# Editing a minibinder against a DUF3368 domain-containing protein

The target was a DUF3368 domain-containing protein from the Terrabacteria group.

Target sequence: MNSVVITDSTCLIGLERIGHLDLLPALFQEIIIPQVVQAEFGIYLPWLQVEKPSDLGMVGAIKILVDEGEAEAIALAYERGFQIILDDRQARSVAKNLGISMIGTVGVLVKAKQAGLISCLKLLLDELQVNGFYLTEALKVEALKLVGEG

Starting binder: KLSFEEKIEKFLKLIKENPSVLEILRKIYYNKKNGGGDGDDDDVFLDLDDDGRFVVSDDDDDDDDDELFELLKKVLQIVASQ

In silico complex, binder last:
Amino acid sequence: MNSVVITDSTCLIGLERIGHLDLLPALFQEIIIPQVVQAEFGIYLPWLQVEKPSDLGMVGAIKILVDEGEAEAIALAYERGFQIILDDRQARSVAKNLGISMIGTVGVLVKAKQAGLISCLKLLLDELQVNGFYLTEALKVEALKLVGEG
Amino acid sequence: KLSFEEKIEKFLKLIKENPSVLEILRKIYYNKKNGGGDGDDDDVFLDLDDDGRFVVSDDDDDDDDDELFELLKKVLQIVASQ
């Protein structure tokens, strides 16, 4: 299986704020974002691949439920059959009910720890929280247990 | 920010212009209905990938999820009645 992931702005912004954007190309062979997400993120990186979903009806429907970046990311993941990085509850609910495999930004950091790319997951989770990234204590506890820090 | 009725109108217009949207909405609605989302657990995400393991993505009930279900239910009822 190719290690390809679709992501939205939340993960990109979160990782950028803690200085760990480089985890994405270290973990995934291809990172795809919709054009609207590239515009929202505002930082051009050569490893970010920009694609457009082809089913505009689907994009339009999902946009009624979630924001535009999330809607395009979900539509693209659905049509390509790729997993998606999503953190917003409503966006995750839509993706789940479309049968899309997904992971959150915290899950990306867990993968990074398991791959030996970071030494202390707790520090990065704390940095996310300090930088305004919402994460519940339940999620933090489970993430730390998975990597033996808690 | 769209009201509940405005979302219904947008869905109905979109279905009229692009009938394939109806199948998408049905998929979301029936998977949501059959998924049972009950809110016993207060969200633990992380999610499964094919070989990555991880764990338990829970289907939390929150106000937005309840509204999604009721919204789609209403849209599909109207379409069925014409």

Every structure and binding outcome here was computed rather than measured.

Mutant 1. The binder received methionine in place of Phe45, alanine in place of Asp59 and phenylalanine in place of Leu68. Phe45 had rested on target Arg92 and Leu139, Leu68 on target Leu65, and Asp59 had no lasting contact. With these edits, the binder was predicted to bind worse. Met45 only grazed its old partners, while Phe68 also reached target Val94, so added hydrophobic contact did not ensure improvement.

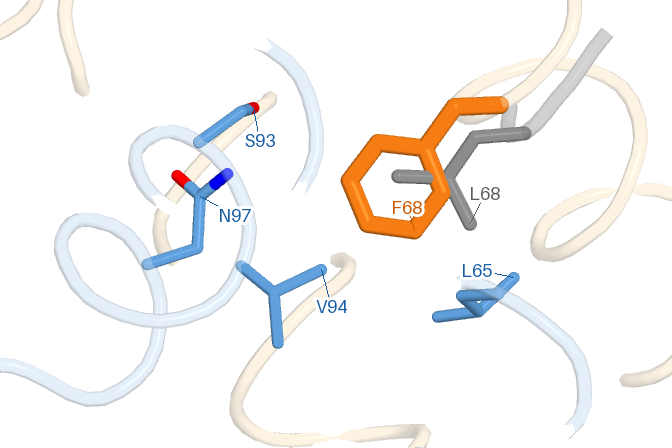
Phenylalanine in place of Leu68 near target Leu65 and Val94, with the old side chain gray, the new one orange and target residues blue. The close-ups each come from a single predicted structure, whose polar contacts are dashed; the text goes by what most predictions agree on, which may be fewer bonds.

Mutant 2. Glutamine went in place of Lys7, asparagine in place of Asp47 and tyrosine in place of Phe54. Lys7 had touched target Ile64, Asp47 had formed a salt bridge with target Arg92, and Phe54 had lain against target Gly107, Val110, Lys111 and Leu146. Predicted binding fell. The binder shifted, and losing the salt bridge and most packing at 54 probably outweighed Gln7's new hydrogen bond to the Ile64 backbone.

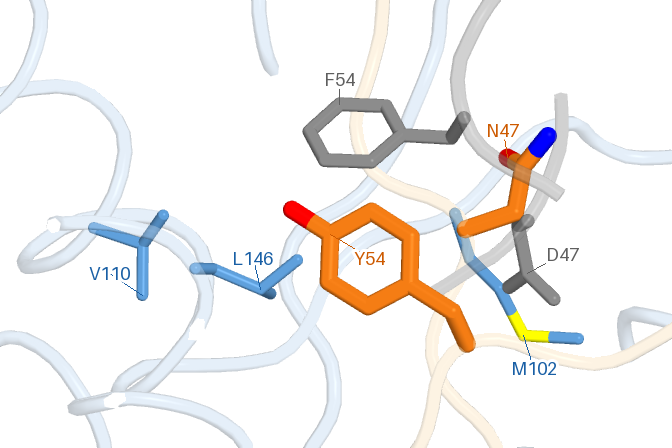
Tyrosine in place of Phe54 and asparagine in place of Asp47 near target Met102, Val110 and Leu146, with the old binder overlaid on the new pose.

Mutant 3. Glutamate went in place of Gly37, a loop residue without a regular partner. The modelled interface was plausibly as stable as before. Glu37 merely brushed target Lys96, and binder Phe54 lost some packing without evident cost.

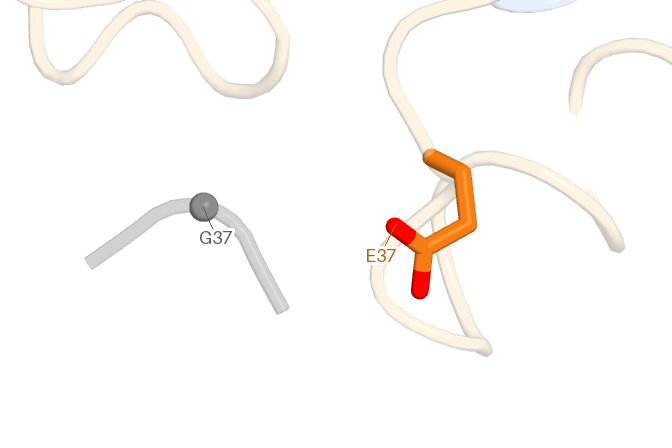
Glutamate in place of Gly37, with the old binder overlaid on the new pose and no target residue near enough to draw.

Mutant 4. The edits were histidine in place of both Lys7 and Val21, and glutamine in place of Asp43. These had, respectively, touched target Ile64, sat against Gly57 and skimmed Arg89 and Thr136. The prediction was that this binder might well bind far less avidly. No reliable placement emerged. Glycine lets a neighboring helix approach closely, perhaps leaving no room for a ring at 21.

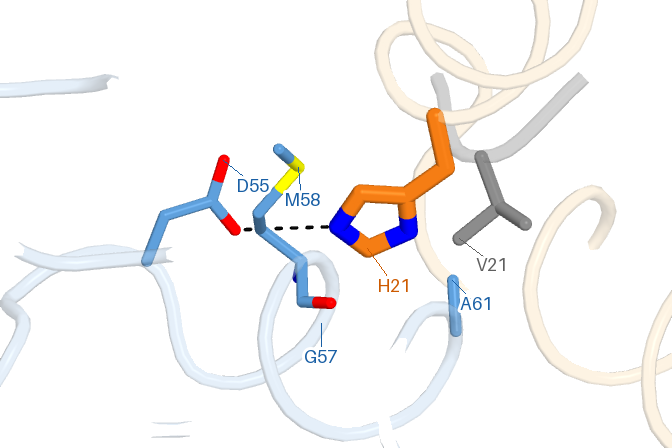
Histidine in place of Val21 near target Asp55, Gly57, Met58 and Ala61.

Mutant 5. Glutamate went in place of Val21, tyrosine in place of Phe45 and leucine in place of Phe54, changing the contacts with target Gly57, Leu139 and Val110, among others. This binder was expected to bind much worse. Its position was uncertain. A buried charge at 21 or the missing ring at 54 could have been responsible.

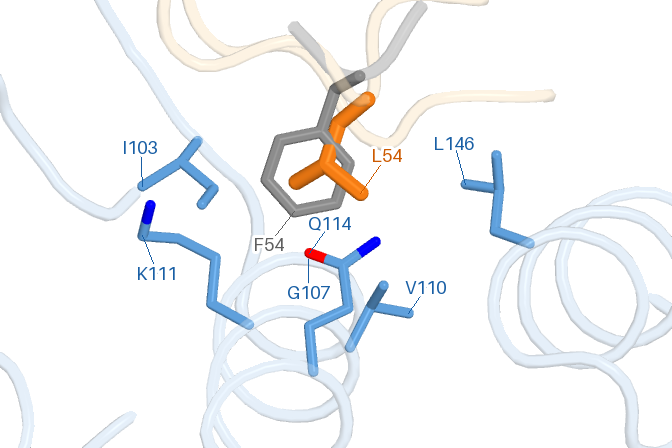
Leucine in place of Phe54 near target Gly107, Val110, Lys111 and Leu146.

Mutant 6. The binder received tryptophan in place of Ile24, tyrosine in place of Lys32 and glutamate in place of Asp60. The old residues had met target Met58, Asn97 and Arg89, respectively. Computed binding fell sharply. Trp24 added target Asp55, but the binder moved, losing the Arg89 contact and residue 32's backbone hydrogen bond. The large rings may have displaced the second helix.

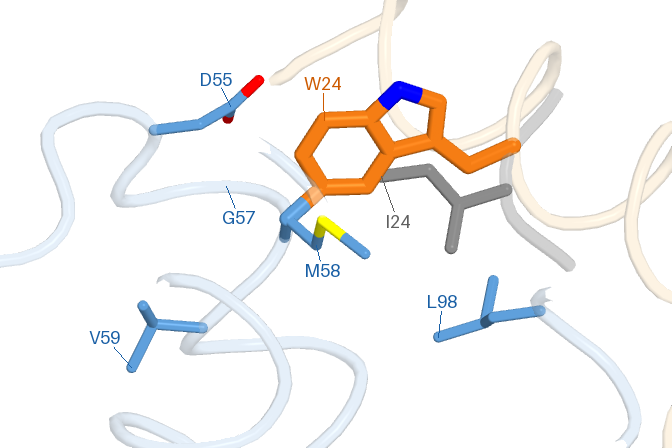
Tryptophan in place of Ile24 near target Asp55, Met58 and Leu98.

Mutant 7. Arginine went in place of Ile28, which had nestled from the second helix against target Asn97 and Leu98. The predicted interface was plausibly far less stable. The binder found no convincing position, suggesting that a long, charged side chain suited this largely hydrophobic spot poorly.

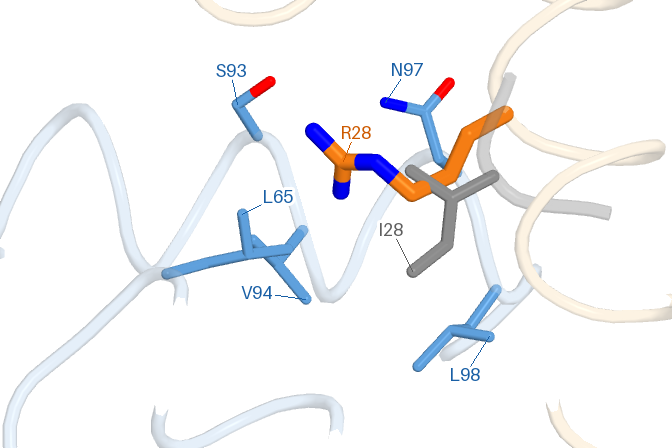
Arginine in place of Ile28 near target Val94, Asn97 and Leu98.

Mutant 8. Glutamine went in place of Phe45, the loop residue lying on target Arg92 and Leu139. By prediction, the binder might well bind more avidly, and this mutant became the parent. Gln45 kept no lasting contact, and the binder shifted. Removing the ring may have allowed a better seating, though the contacts did not explain the gain.

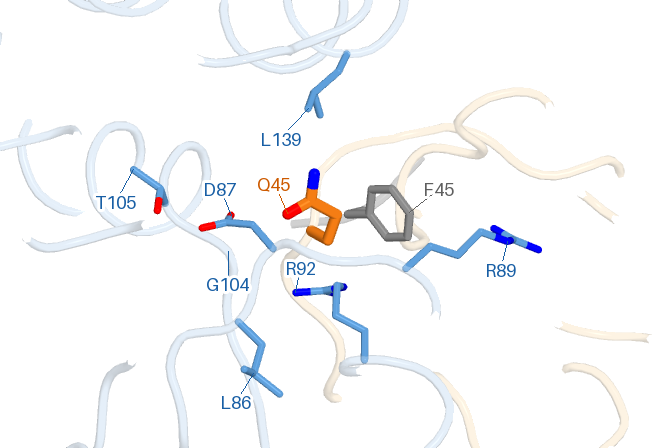
Glutamine in place of Phe45 near target Arg89, Arg92 and Leu139.

Mutant 9. The edits were leucine in place of Ile28, phenylalanine in place of Leu46 and glutamine in place of Asp65. Ile28 had met target Asn97 and Leu98, Leu46 now only grazed target Gly107 and Leu146, and Asp65 brushed target Ser93. The binder was predicted to bind worse than the parent. Leu28 added target Val94, but the other two lost touch. The binder also shifted and lost Lys32's backbone hydrogen bond, possibly contributing to the decline.

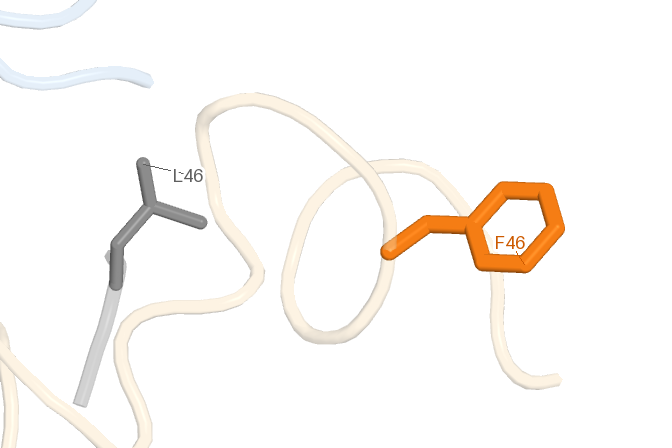
Phenylalanine in place of Leu46, with the old binder overlaid on the new pose and no target residue near enough to draw.

Mutant 10. Serine went in place of Val21, which sat on target Gly57, and glutamate in place of Asp65, which skimmed target Ser93. Predicted binding dropped steeply. The binder moved, Glu65 still skimmed Ser93, and Ser21 hardly reached target Gly57 and Ala61. Small, polar serine probably could not reproduce valine's snug fit.

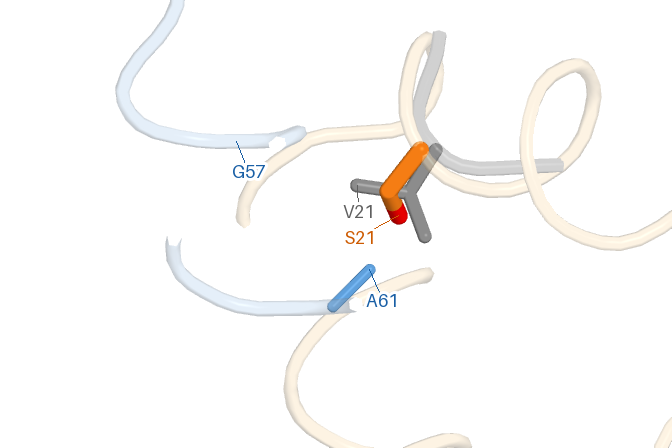
Serine in place of Val21 near target Gly57 and Ala61.

Mutant 11. Phenylalanine went in place of Leu72, a third-helix residue with no consistent target contact. The computed interface was plausibly much less stable. Phe72 reached target Leu65, but the binder shifted, so the ring may have acted as a wedge.

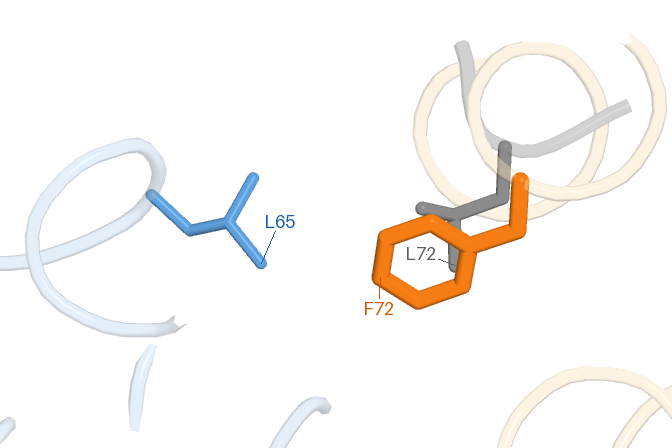
Phenylalanine in place of Leu72 near target Leu65.

Mutant 12. Valine went in place of Ile28, the neighbor of target Asn97 and Leu98. The model suggested much less avid binding. Val28 retained only Leu98 as the binder moved. Removing a single carbon apparently mattered, pointing to a need for precise shape as well as hydrophobicity.

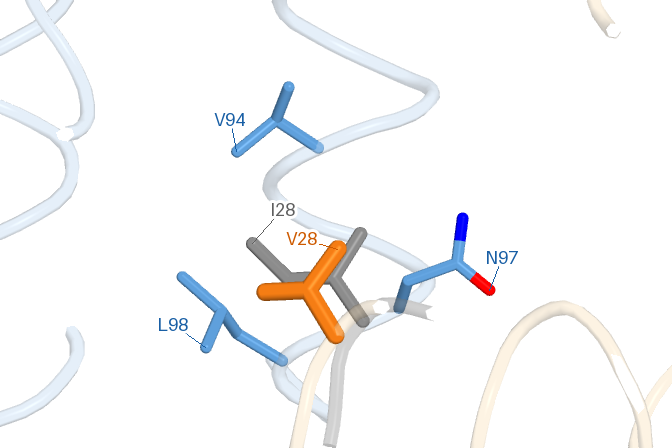
Valine in place of Ile28 near target Val94, Asn97 and Leu98.

Mutant 13. The binder received arginine in place of Phe11, phenylalanine in place of Leu14 and valine in place of Leu25. In the first helix, Phe11 had covered target Ala61, Ile64 and Leu65, and Leu14 target Gly60 and Ala61. Leu25 had grazed Ala61. This binder was expected to bind far worse. It could not be placed reliably, perhaps because charge and bulk disrupted close hydrophobic packing.

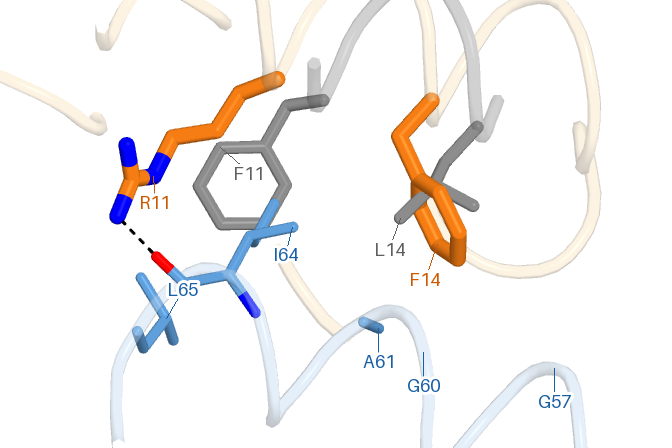
Arginine in place of Phe11 and phenylalanine in place of Leu14 near target Gly60, Ala61, Ile64 and Leu65.

Mutant 14. Alanine went in place of Lys10, tyrosine in place of Asn18 and arginine in place of Leu68. These had, respectively, touched target Ile64, brushed Gly57 and rested on Leu65. Predicted binding rose, and all three edits passed into the new parent. Ala10 kept Ile64, and Tyr18 lay over target Leu56 and Gly57. Arg68 packed against target Leu65 and Val94 while hydrogen-bonding to Gln90 and Ser93. Wider coverage and polar pairing probably outweighed Lys32's lost backbone bond, though no edit was isolated.

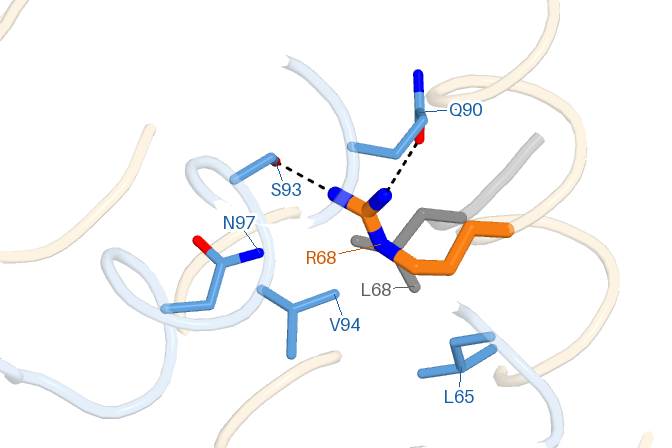
Arginine in place of Leu68 near target Leu65, Gln90, Ser93 and Val94.

Mutant 15. Lysine went in place of Leu14, which lay on target Gly60 and Ala61, and tyrosine in place of Asp65, now salt-bridged to target Arg89 and hydrogen-bonded to Gln90. The modelled interface was plausibly far less stable. No dependable arrangement appeared. Burying lysine's charge or removing the salt bridge could each have hurt.

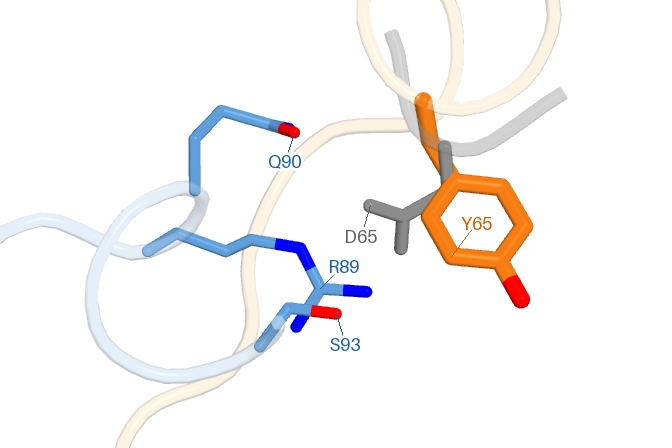
Tyrosine in place of Asp65 near target Arg89, Gln90 and Ser93, with the mutant overlaid on the earlier design's pose.

Mutant 16. Tyrosine went in place of Leu48, a strand residue against target Gly107. The binder was predicted to bind about as avidly as before, and the parent was retained. Tyr48 lost contact as the binder shifted, while binder Val56 reached target Glu142, perhaps compensating.

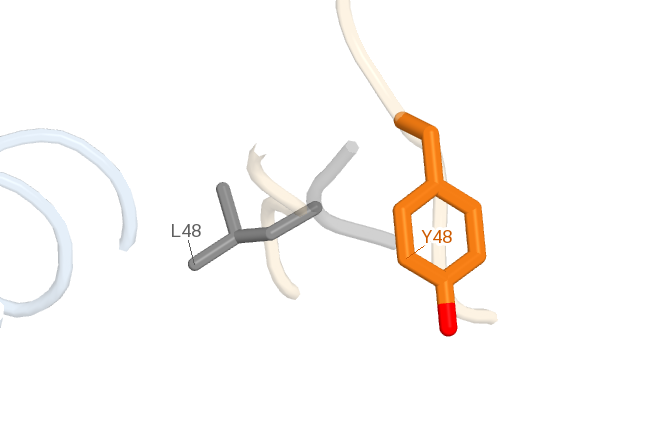
Tyrosine in place of Leu48, with the old binder overlaid on the new pose and no target residue near enough to draw.

Mutant 17. Leucine went in place of Ile24, which leaned on target Met58. The binder was expected to bind about equally well, so the parent stayed. After a shift, Leu24 met target Met58 and Leu98, suggesting that either similarly sized hydrophobic residue fitted.

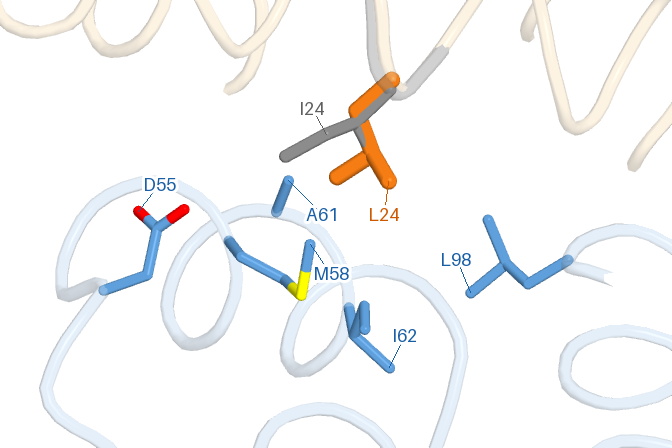
Leucine in place of Ile24 near target Met58 and Leu98.

Mutant 18. Tryptophan went in place of Leu14, beside target Gly60 and Ala61, and glutamate in place of Asp65, the partner of target Arg89 and Gln90. Computed binding fell greatly. Trp14 hydrogen-bonded to the target's Gly57 backbone but lost Ala61, and Glu65 lost both partners. The binder moved, possibly because tryptophan was too large for this closely packed site.

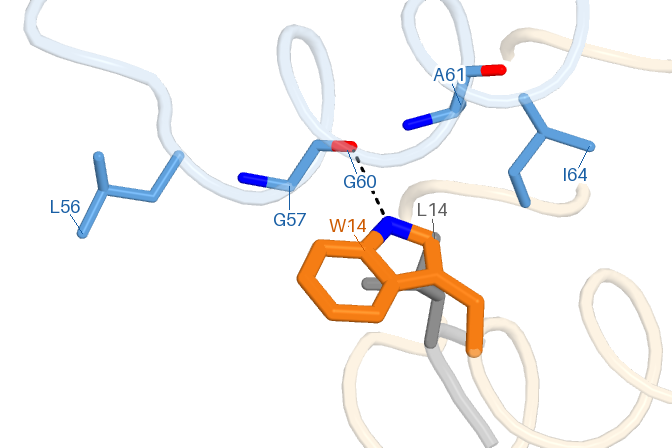
Tryptophan in place of Leu14 near target Gly57, Gly60 and Ala61.

Mutant 19. Alanine went in place of Lys32, which now only grazed target Asn97, and asparagine in place of Arg68, which met target Leu65, Gln90, Ser93 and Val94. The predicted interface was plausibly more stable, and both edits were kept. The binder shifted, and Ala32 regained the backbone hydrogen bond to Asn97. Asn68 gave up Ser93 and Val94, kept Leu65 and Gln90, and added a hydrogen bond to the Leu65 backbone. Shorter side chains may have permitted a closer fit.

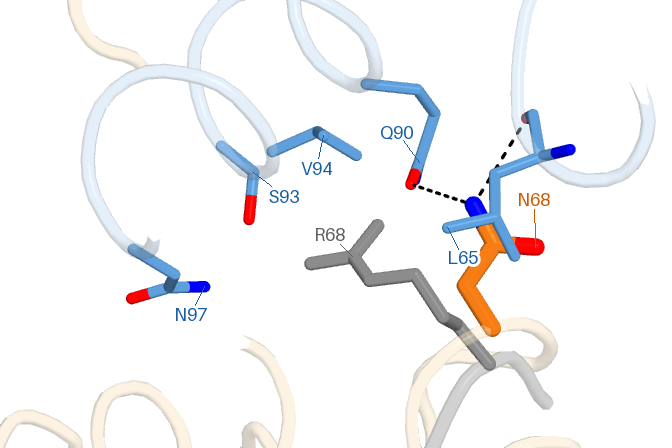
Asparagine in place of Arg68 near target Leu65, Gln90, Ser93 and Val94.

Mutant 19 was the best design overall, predicted to bind far better than the start, with a confidently modelled interface. It carried Ala10, Tyr18, Ala32, Gln45 and Asn68.

Final binder: KLSFEEKIEAFLKLIKEYPSVLEILRKIYYNAKNGGGDGDDDDVQLDLDDDGRFVVSDDDDDDDDDENFELLKKVLQIVASQ

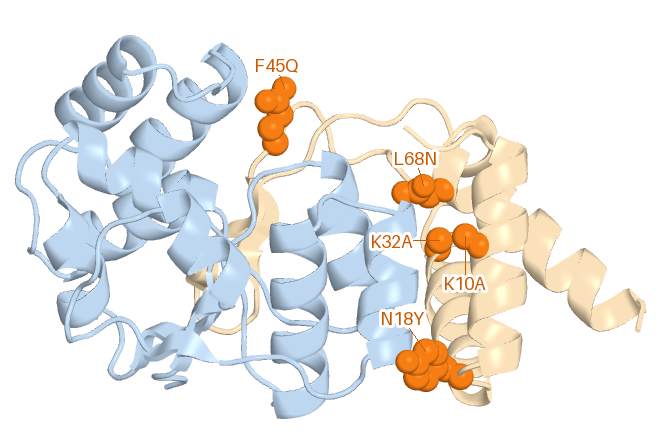
The final complex, with the target pale blue, the binder pale orange and side chains that differ from the start as orange spheres.

The predictions favored closely fitted hydrophobic side chains against the target helix spanning Leu56 to Leu65: binder Phe11, Leu14, Val21 and isoleucine or leucine at 24, with Tyr18 at the edge. Binder Ile28 against target Leu98 was particularly sensitive. Binder Leu46, Phe54 and Val56 covered a second patch around target Val110, Leu139 and Leu146.

Hydrogen bonds complemented this packing, from binder Asn31 and the Ala32 backbone to target Asn97, and from a polar residue at 68 to target Gln90. At 45, glutamine was preferred to phenylalanine.

Single edits argued against arginine or valine at 28 and phenylalanine at 72. Combined edits, less conclusively, argued against charge or rings at 14, polar residues at 21, tryptophan at 24, and replacing Phe11, Phe54 or Asp65. Throughout, an extra contact alone was no assurance of better predicted binding.